Interviewer: The target is a DUF4258 domain-containing protein from Fusobacterium, possibly just one domain of it: MYVGDEHPELKINWAATNNKRGSHALERLTERNISKLDVEYYVENGKVLKQSGRNYAFVTEKGMAVLSDDGVLITSYSSEYYDETMKEAVRRLFGK

The starting binder is a nanobody: QVQLQESGGGLVQPGGSLRLSCAASGSTSPFFVNGWYRQDPGKGRELVALIFGDDFILYAGSVKGRFTISRDNAKNTVYLEMSSLKPEDTAVYYCNAVTPSAERPFQSFWGQGTQVTVSS

Predicted starting complex, target first:
Amino acid sequence: MYVGDEHPELKINWAATNNKRGSHALERLTERNISKLDVEYYVENGKVLKQSGRNYAFVTEKGMAVLSDDGVLITSYSSEYYDETMKEAVRRLFGK
Amino acid sequence: QVQLQESGGGLVQPGGSLRLSCAASGSTSPFFVNGWYRQDPGKGRELVALIFGDDFILYAGSVKGRFTISRDNAKNTVYLEMSSLKPEDTAVYYCNAVTPSAERPFQSFWGQGTQVTVSS
Repeated sequence: MYVGDEHPELKINWAATNNKRGSHALERLTERNISKLDVEYYVENGKVLKQSGRNYAFVTEKGMAVLSDDGVLITSYSSEYYDETMKEAVRRLFGK
Repeated sequence: QVQLQESGGGLVQPGGSLRLSCAASGSTSPFFVNGWYRQDPGKGRELVALIFGDDFILYAGSVKGRFTISRDNAKNTVYLEMSSLKPEDTAVYYCNAVTPSAERPFQSFWGQGTQVTVSS
């Protein structure tokens, strides 16, 4: 897992996310009751964790989002999906 | 399918050192967070150390400066280097991992534990 020397200057690309063939990311936001503003909050305020080489996770106490390196939303979960171990780990990550 | 196996526990004298290992199988990417916990009989598990990726590490105050957590992603193995061991470090040590990707929502996996005993 990578959080390199610089935070990637990566912003969500909603148009590309909407146009991605085979993607269900926007449907899953609706199913999970996550707004675009929630996702933007996660990306803006999250600690950055490199995933499988081309994706980046942005993790906050309120939820998380995964973006591709070109800003396409792969997935997002609110913190209601964190198990107890994950909640504790994230709380400590943010100094609480 | 993720399985964690601890090793490296044993009996050591006060002031001694041990290296614990936690080998993971069934995962193809680094875990989101790895941790070491310890437990006395009849008590809850106590956090010892957390590692987020390669470079963000937290320790319990009681072990800071004596223990070092590290991760080798090529071997899918997490280590706990313990030095200056004290009798109060005696416990069963458990490794923990949280799911490495968003494809599987956050799941925690636990090893079976390895006994560390610090005694004269």

How does it sit?

Designer: All structures and binding effects here come from computation, not measurement. Numbering is sequential along each chain, not an antibody scheme. The binder's F32, in CDR1, lies against the target's L49, V59 and M86. Its V33, framework L47 and CDR2 cover a target helix bearing A89, R92 and L93, while CDR3 reaches the target's M64, Y77, Y82, D83 and M86. Each step is compared with the parent sequence, the best design so far.

Interviewer: We begin with F56A and F106I. F56, in CDR2, touches the target's L93; F106, in CDR3, touches its M64, Y82 and M86. Is the variant predicted to be stronger or weaker?

Designer: Neither; it is about equivalent. A56 has no lasting contact, and I106 keeps Y82 and M86. Neither ring seems essential, but the pair is not adopted.

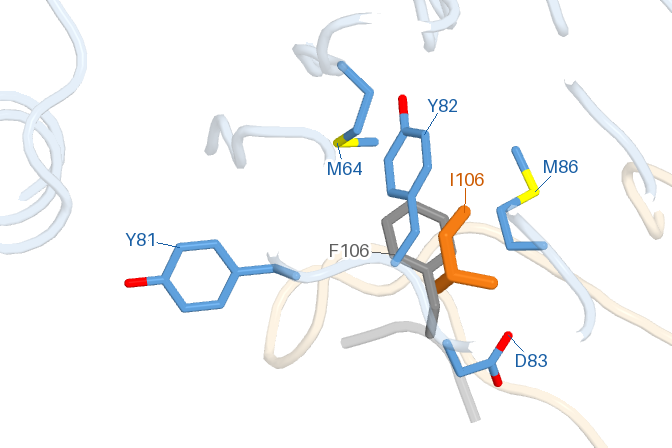
F106I near the target's M64, Y82 and M86, with the old side chain gray, the new one orange and target residues blue. Dashes in these pictures mark polar contacts in a single prediction; only those that persist from model to model count as bonds in the text.

Interviewer: Next, L58S and S108Y. L58, in CDR2, rests on the target's R92, and S108, in CDR3, hydrogen-bonds to its D83. Is this pair deleterious?

Designer: No, it is predicted to be advantageous and becomes the parent sequence. S58 only grazes R92, while Y108 hydrogen-bonds to D83 and lies against D83 and M86. The binder shifts, bringing its P100 onto the target's A57. Tyrosine may help by combining a polar tip with a broad ring, though neither mutation is isolated.

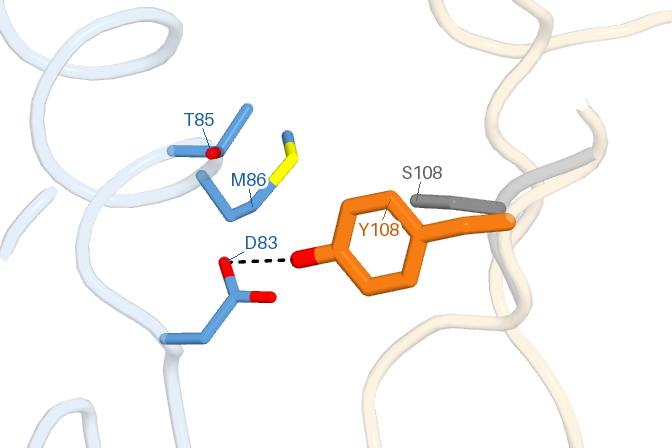
S108Y beside the target's D83, T85 and M86, with the old binder overlaid on the new pose.

Interviewer: P105, in CDR3, sits against the target's Y77 and Y81. True or false: P105H would favor binding.

Designer: False; it is predicted to disfavor binding, and no reliable pose emerges. Proline restricts the backbone, so replacing it may loosen the loop.

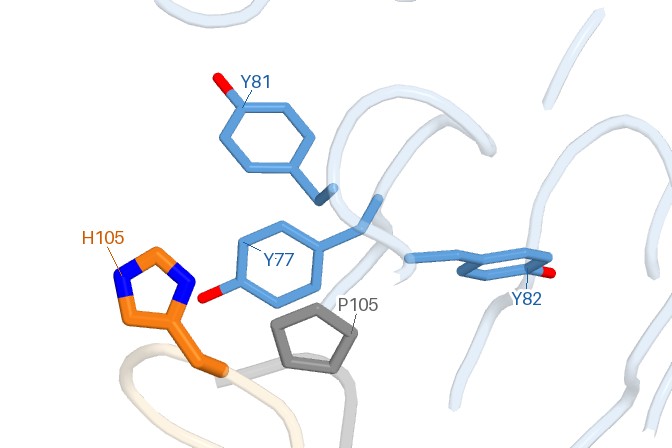
P105H with the target's Y77, Y81 and Y82.

Interviewer: D54, in CDR2, skims the target's Y2, and F106 now meets its V59, Y82 and M86. What happens with D54E and F106L?

Designer: Predicted binding is roughly unchanged, so the parent sequence stays. E54 finds no stable partner, and L106 touches Y77 and M86. The binder shifts, its F32 and F52 gaining contacts as its Y108 loses the hydrogen bond to D83. These changes may cancel.

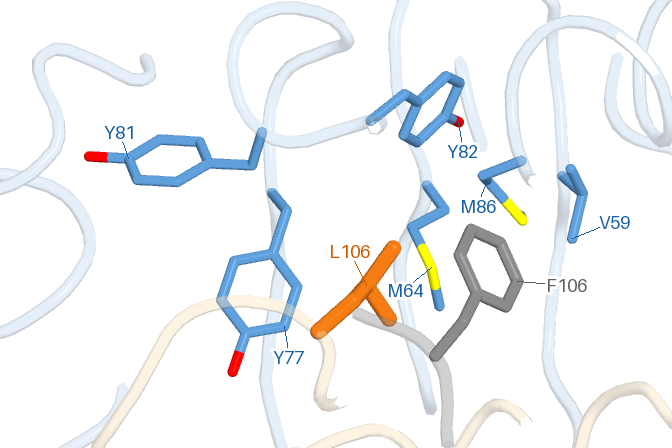
F106L among the target's V59, Y77, Y82 and M86.

Interviewer: Now P30K in CDR1 and T99M in CDR3. P30 brushes the target's M1 and L49, and T99 its L49 and Q51. Stronger or weaker?

Designer: Weaker, by prediction. K30 only skims the target's K50, Q51 and S52, and M99 holds nothing consistently. The pose moves, separating the binder's P100 from A57 and P105 from Y81. That may be the cost, but neither mutation can be singled out.

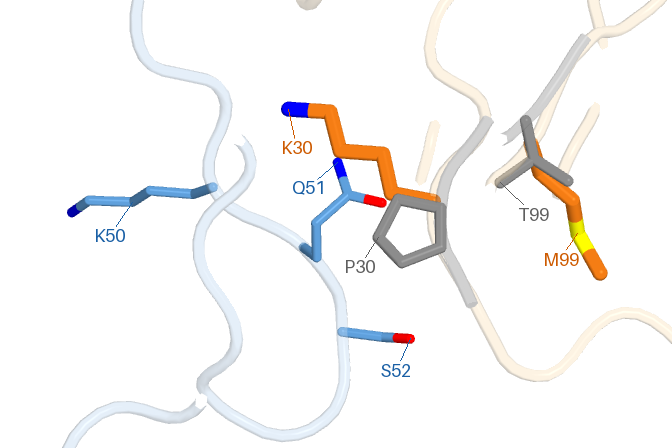
P30K and T99M with the target's K50, Q51 and S52, the old binder overlaid on the new pose.

Interviewer: Is T99R, replacing that same lightly engaged threonine, deleterious?

Designer: No, it is predicted to be neutral and is not kept. R99 makes no persistent contact, suggesting that this position contributes little.

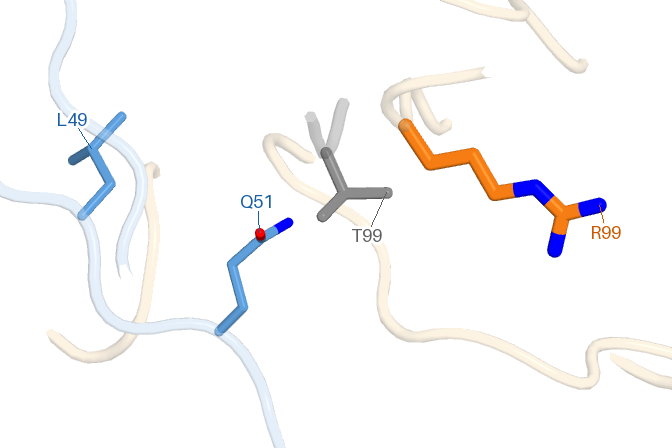
T99R near the target's L49 and Q51.

Interviewer: F32 lies on the target's L49, V59 and M86, and L50, in CDR2, on its A89. True or false: F32I with L50W would favor binding.

Designer: False; the prediction worsens, and the binder cannot be placed with confidence. Isoleucine may underfill the hydrophobic patch, or tryptophan may crowd the helix; this step cannot tell us which.

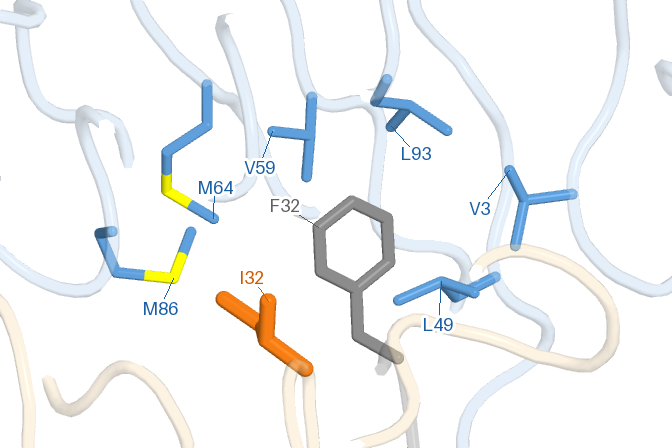
F32I with the target's L49, V59, M64 and M86.

Interviewer: S58 has only a glancing contact with the target's R92. What happens with S58F?

Designer: Little changes in predicted binding, so serine stays. F58 settles against R92, while the binder's L47 trades R92 for E88. One contact may simply replace another.

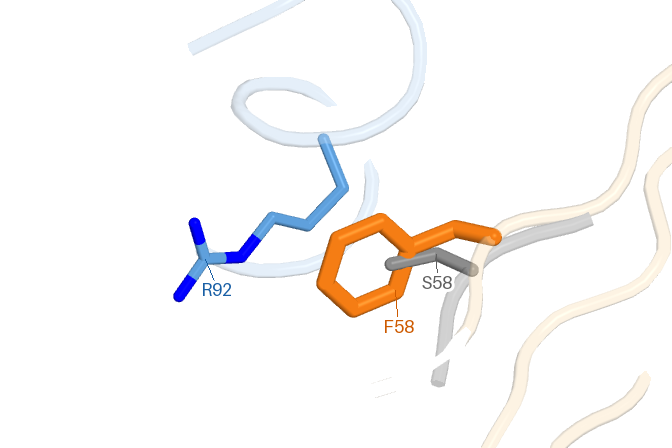
S58F beside the target's R92.

Interviewer: F52, in CDR2, covers the target's A89 and L93. Is F52M stronger or weaker?

Designer: Neither; predicted binding is equivalent, and phenylalanine remains. M52 touches the target's K47, L93 and F94, so a flexible hydrophobic chain seems able to stand in for the ring.

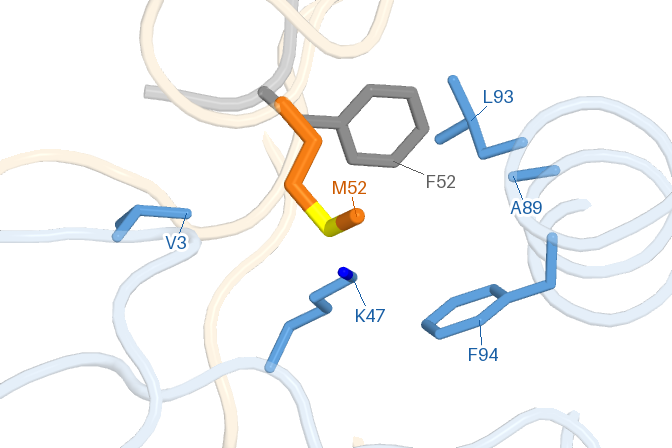
F52M among the target's K47, A89, L93 and F94.

Interviewer: Back to F106, against the target's V59, Y82 and M86. Is F106P deleterious?

Designer: No, it comes out neutral in the prediction and is left behind. P106 touches only Y77, but the binder shifts and its F32 gains A57 and M64, perhaps compensating.

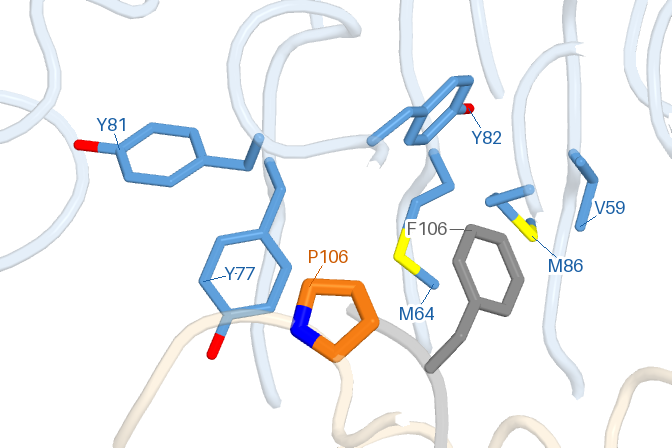
F106P with the target's V59, Y77, Y82 and M86.

Interviewer: P100, in CDR3, rests on the target's L49, A57 and M64. True or false: P100I would favor binding.

Designer: True, and the predicted gain is large, making this the parent sequence. Yet I100 only brushes Q51, M64 and V66. The binder shifts, with its F32 leaving V59 for Q51 and A57, and its L47 reaching E88. Removing proline may let the loop settle differently, though the contacts alone don't explain so large a gain.

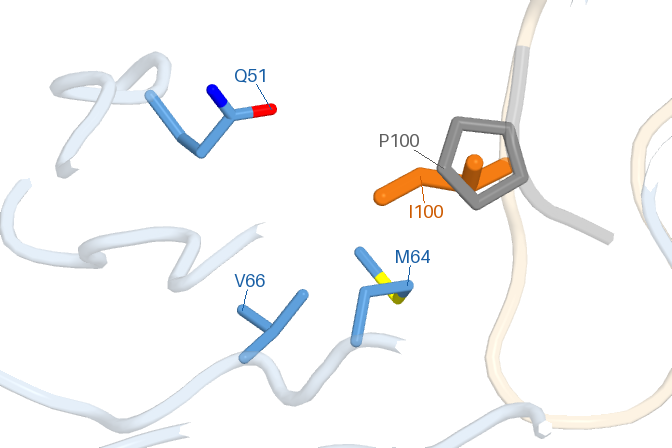
P100I near the target's Q51, M64 and V66, with the old binder overlaid on the new pose.

Interviewer: D55, in CDR2, has no regular partner, while the backbone of A102, in CDR3, hydrogen-bonds to the target's R32. What happens with D55I and A102I?

Designer: Predicted binding gets much weaker. I55 meets the target's Y2 and V3, and I102 meets its I74, but the R32 bond disappears and the binder's Y108 leaves M86. Those losses may outweigh the new hydrophobic contacts, though the blame cannot be divided.

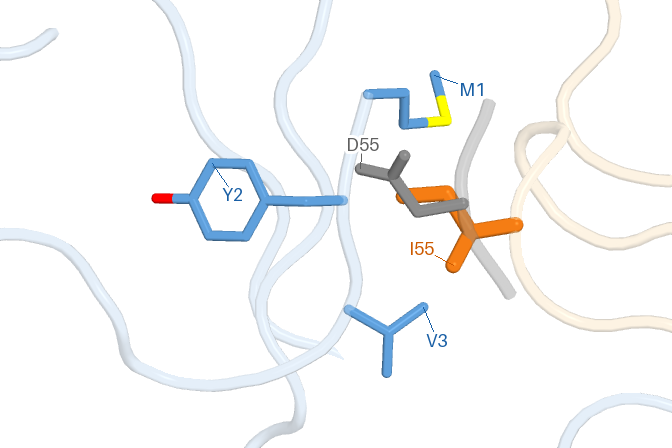
D55I near the target's M1, Y2 and V3.

Interviewer: And D55L alone, at that same unengaged aspartate: stronger or weaker?

Designer: It is predicted to be weaker. Leucine has no lasting contact either, so the interface offers no explanation. Aspartate may suit the loop's shape or its exposure to water.

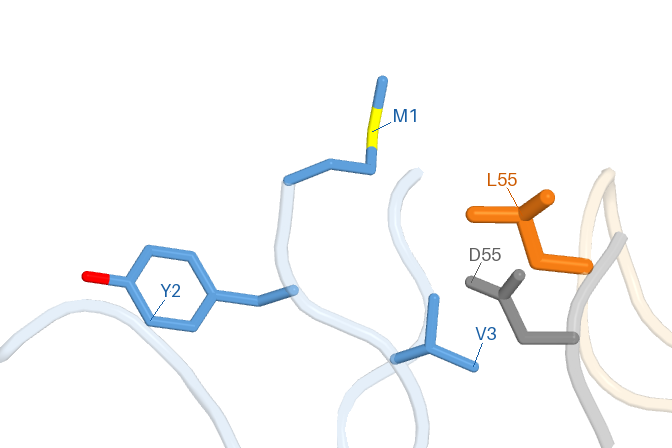
D55L near the target's M1, Y2 and V3.

Interviewer: P105 still lies against the target's Y77 and Y81. Is P105L deleterious?

Designer: Yes, according to the prediction. Leucine touches both tyrosines too, which suggests that proline supplies something beyond hydrophobic contact.

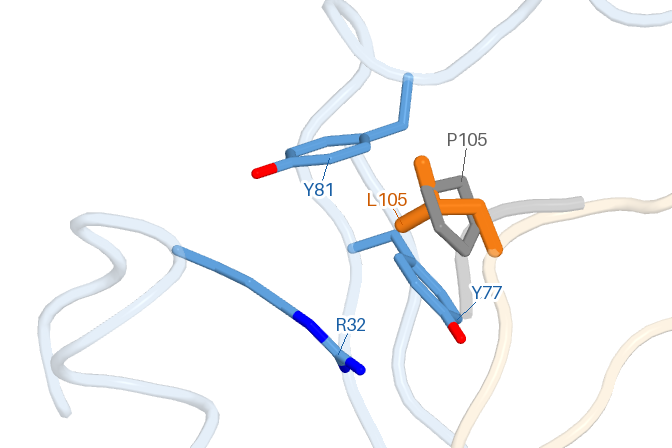
P105L with the target's R32, Y77 and Y81.

Interviewer: True or false: P105F, putting an aromatic ring by those tyrosines, would favor binding.

Designer: False; it is expected to weaken binding. F105 keeps both tyrosines, but the binder's F32 loses A57, F106 loses Y77, and Y108 loses its hydrogen bond to the D83 backbone. Histidine, leucine and phenylalanine all fall short, consistent with a need for proline's compact, rigid shape.

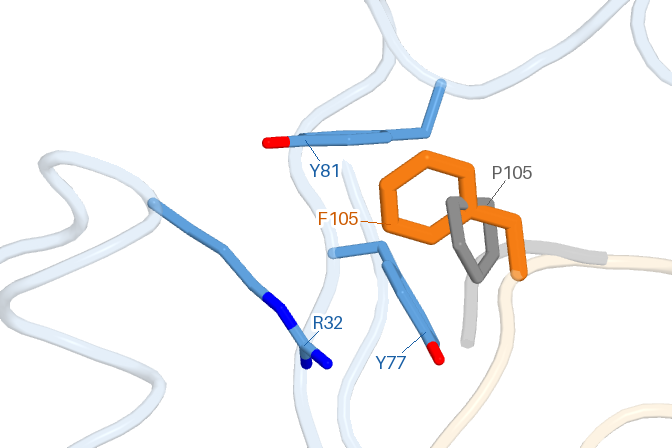
P105F with the target's R32, Y77 and Y81.

Interviewer: L50 now touches the target's A89 and R92. What happens with L50S?

Designer: Predicted binding stays about level, and leucine is retained. S50 just grazes A89, but the binder's F32 gains V59 and its framework Y37 hydrogen-bonds to the T85 backbone, possibly making up the difference.

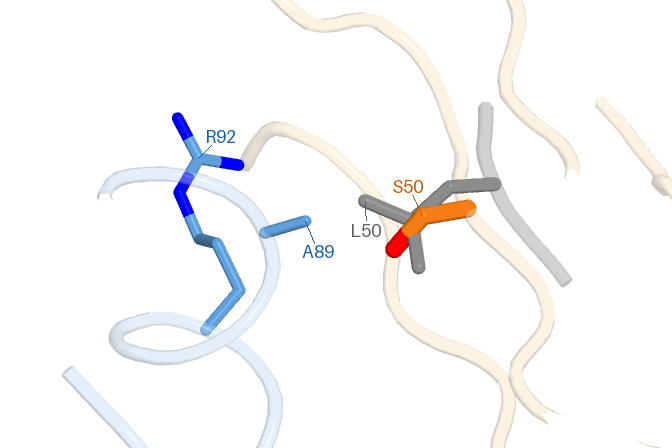
L50S beside the target's A89 and R92.

Interviewer: In this parent sequence, D54 makes no consistent contact. Is D54E alone stronger or weaker?

Designer: Stronger in the prediction, and it is carried forward. E54 forms a backbone-to-backbone hydrogen bond with the target's K50, while the binder's F52 gains V59 and V90. The charge is unchanged, so the benefit probably comes from how CDR2 sits. Its earlier neutral showing involved F106L and a different parent sequence.

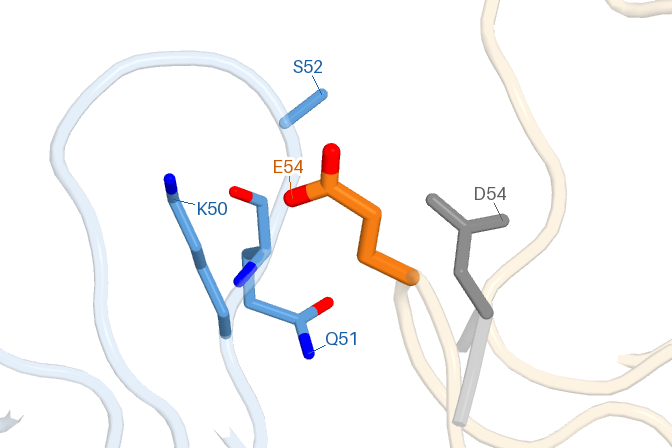
D54E near the target's K50, Q51 and S52.

Interviewer: V33, in CDR1, touches the target's A89, and S58 now rests on its R92. Is V33I with S58P deleterious?

Designer: Yes, predicted binding falls. I33 only skims M86 and A89, while P58 keeps R92. The binder's E103 gains a salt bridge to R28, but its L47, L50 and N96 lose contacts along the helix. Added bulk or a constrained backbone could be responsible.

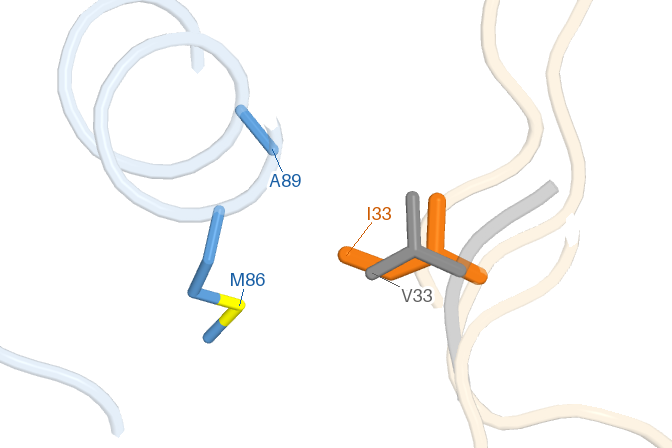
V33I beside the target's M86 and A89.

Interviewer: Which design comes out best overall?

Designer: The one carrying D54E, L58S, P100I and S108Y, which is predicted to bind far better than the start, with a confidently modelled interface.

Its sequence is: QVQLQESGGGLVQPGGSLRLSCAASGSTSPFFVNGWYRQDPGKGRELVALIFGEDFISYAGSVKGRFTISRDNAKNTVYLEMSSLKPEDTAVYYCNAVTISAERPFQYFWGQGTQVTVSS

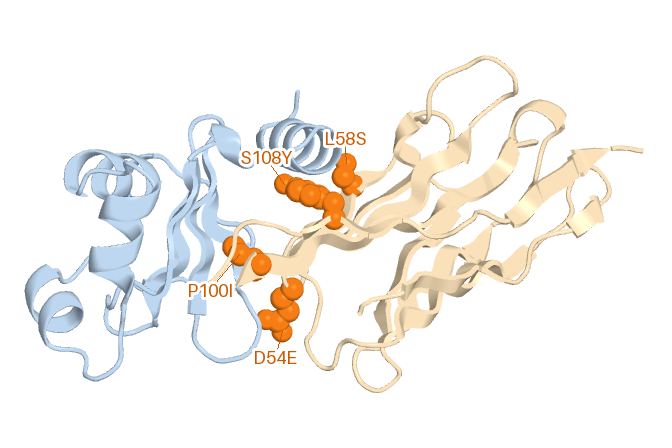
The final complex, with the target pale blue, the binder pale orange and the side chains that differ from the start as orange spheres.

Interviewer: So what does this target want from a binder?

Designer: The predictions favor hydrophobic cover for its strand residues L49, A57, V59 and M64 and for the helix from M86 to L93, supplied mainly by the binder's F32 and F52. In CDR3, they favor isoleucine over proline at 100, proline at 105 against the target's Y77 and Y81, and probably tyrosine at 108 against its D83 and M86. Backbone hydrogen bonds secure the edges, from the binder's E54 to the target's K50 and from CDR3 to its R28, R32 and Y77.

Positions 58, 99 and 106 appear more forgiving, and methionine at 52 or serine at 50 is tolerated. The predictions argue against replacing P105, making D55 hydrophobic, or using the pairs F32I with L50W, P30K with T99M, and V33I with S58P. Extra contact at one position seems to help only when the rest of the binder stays well seated.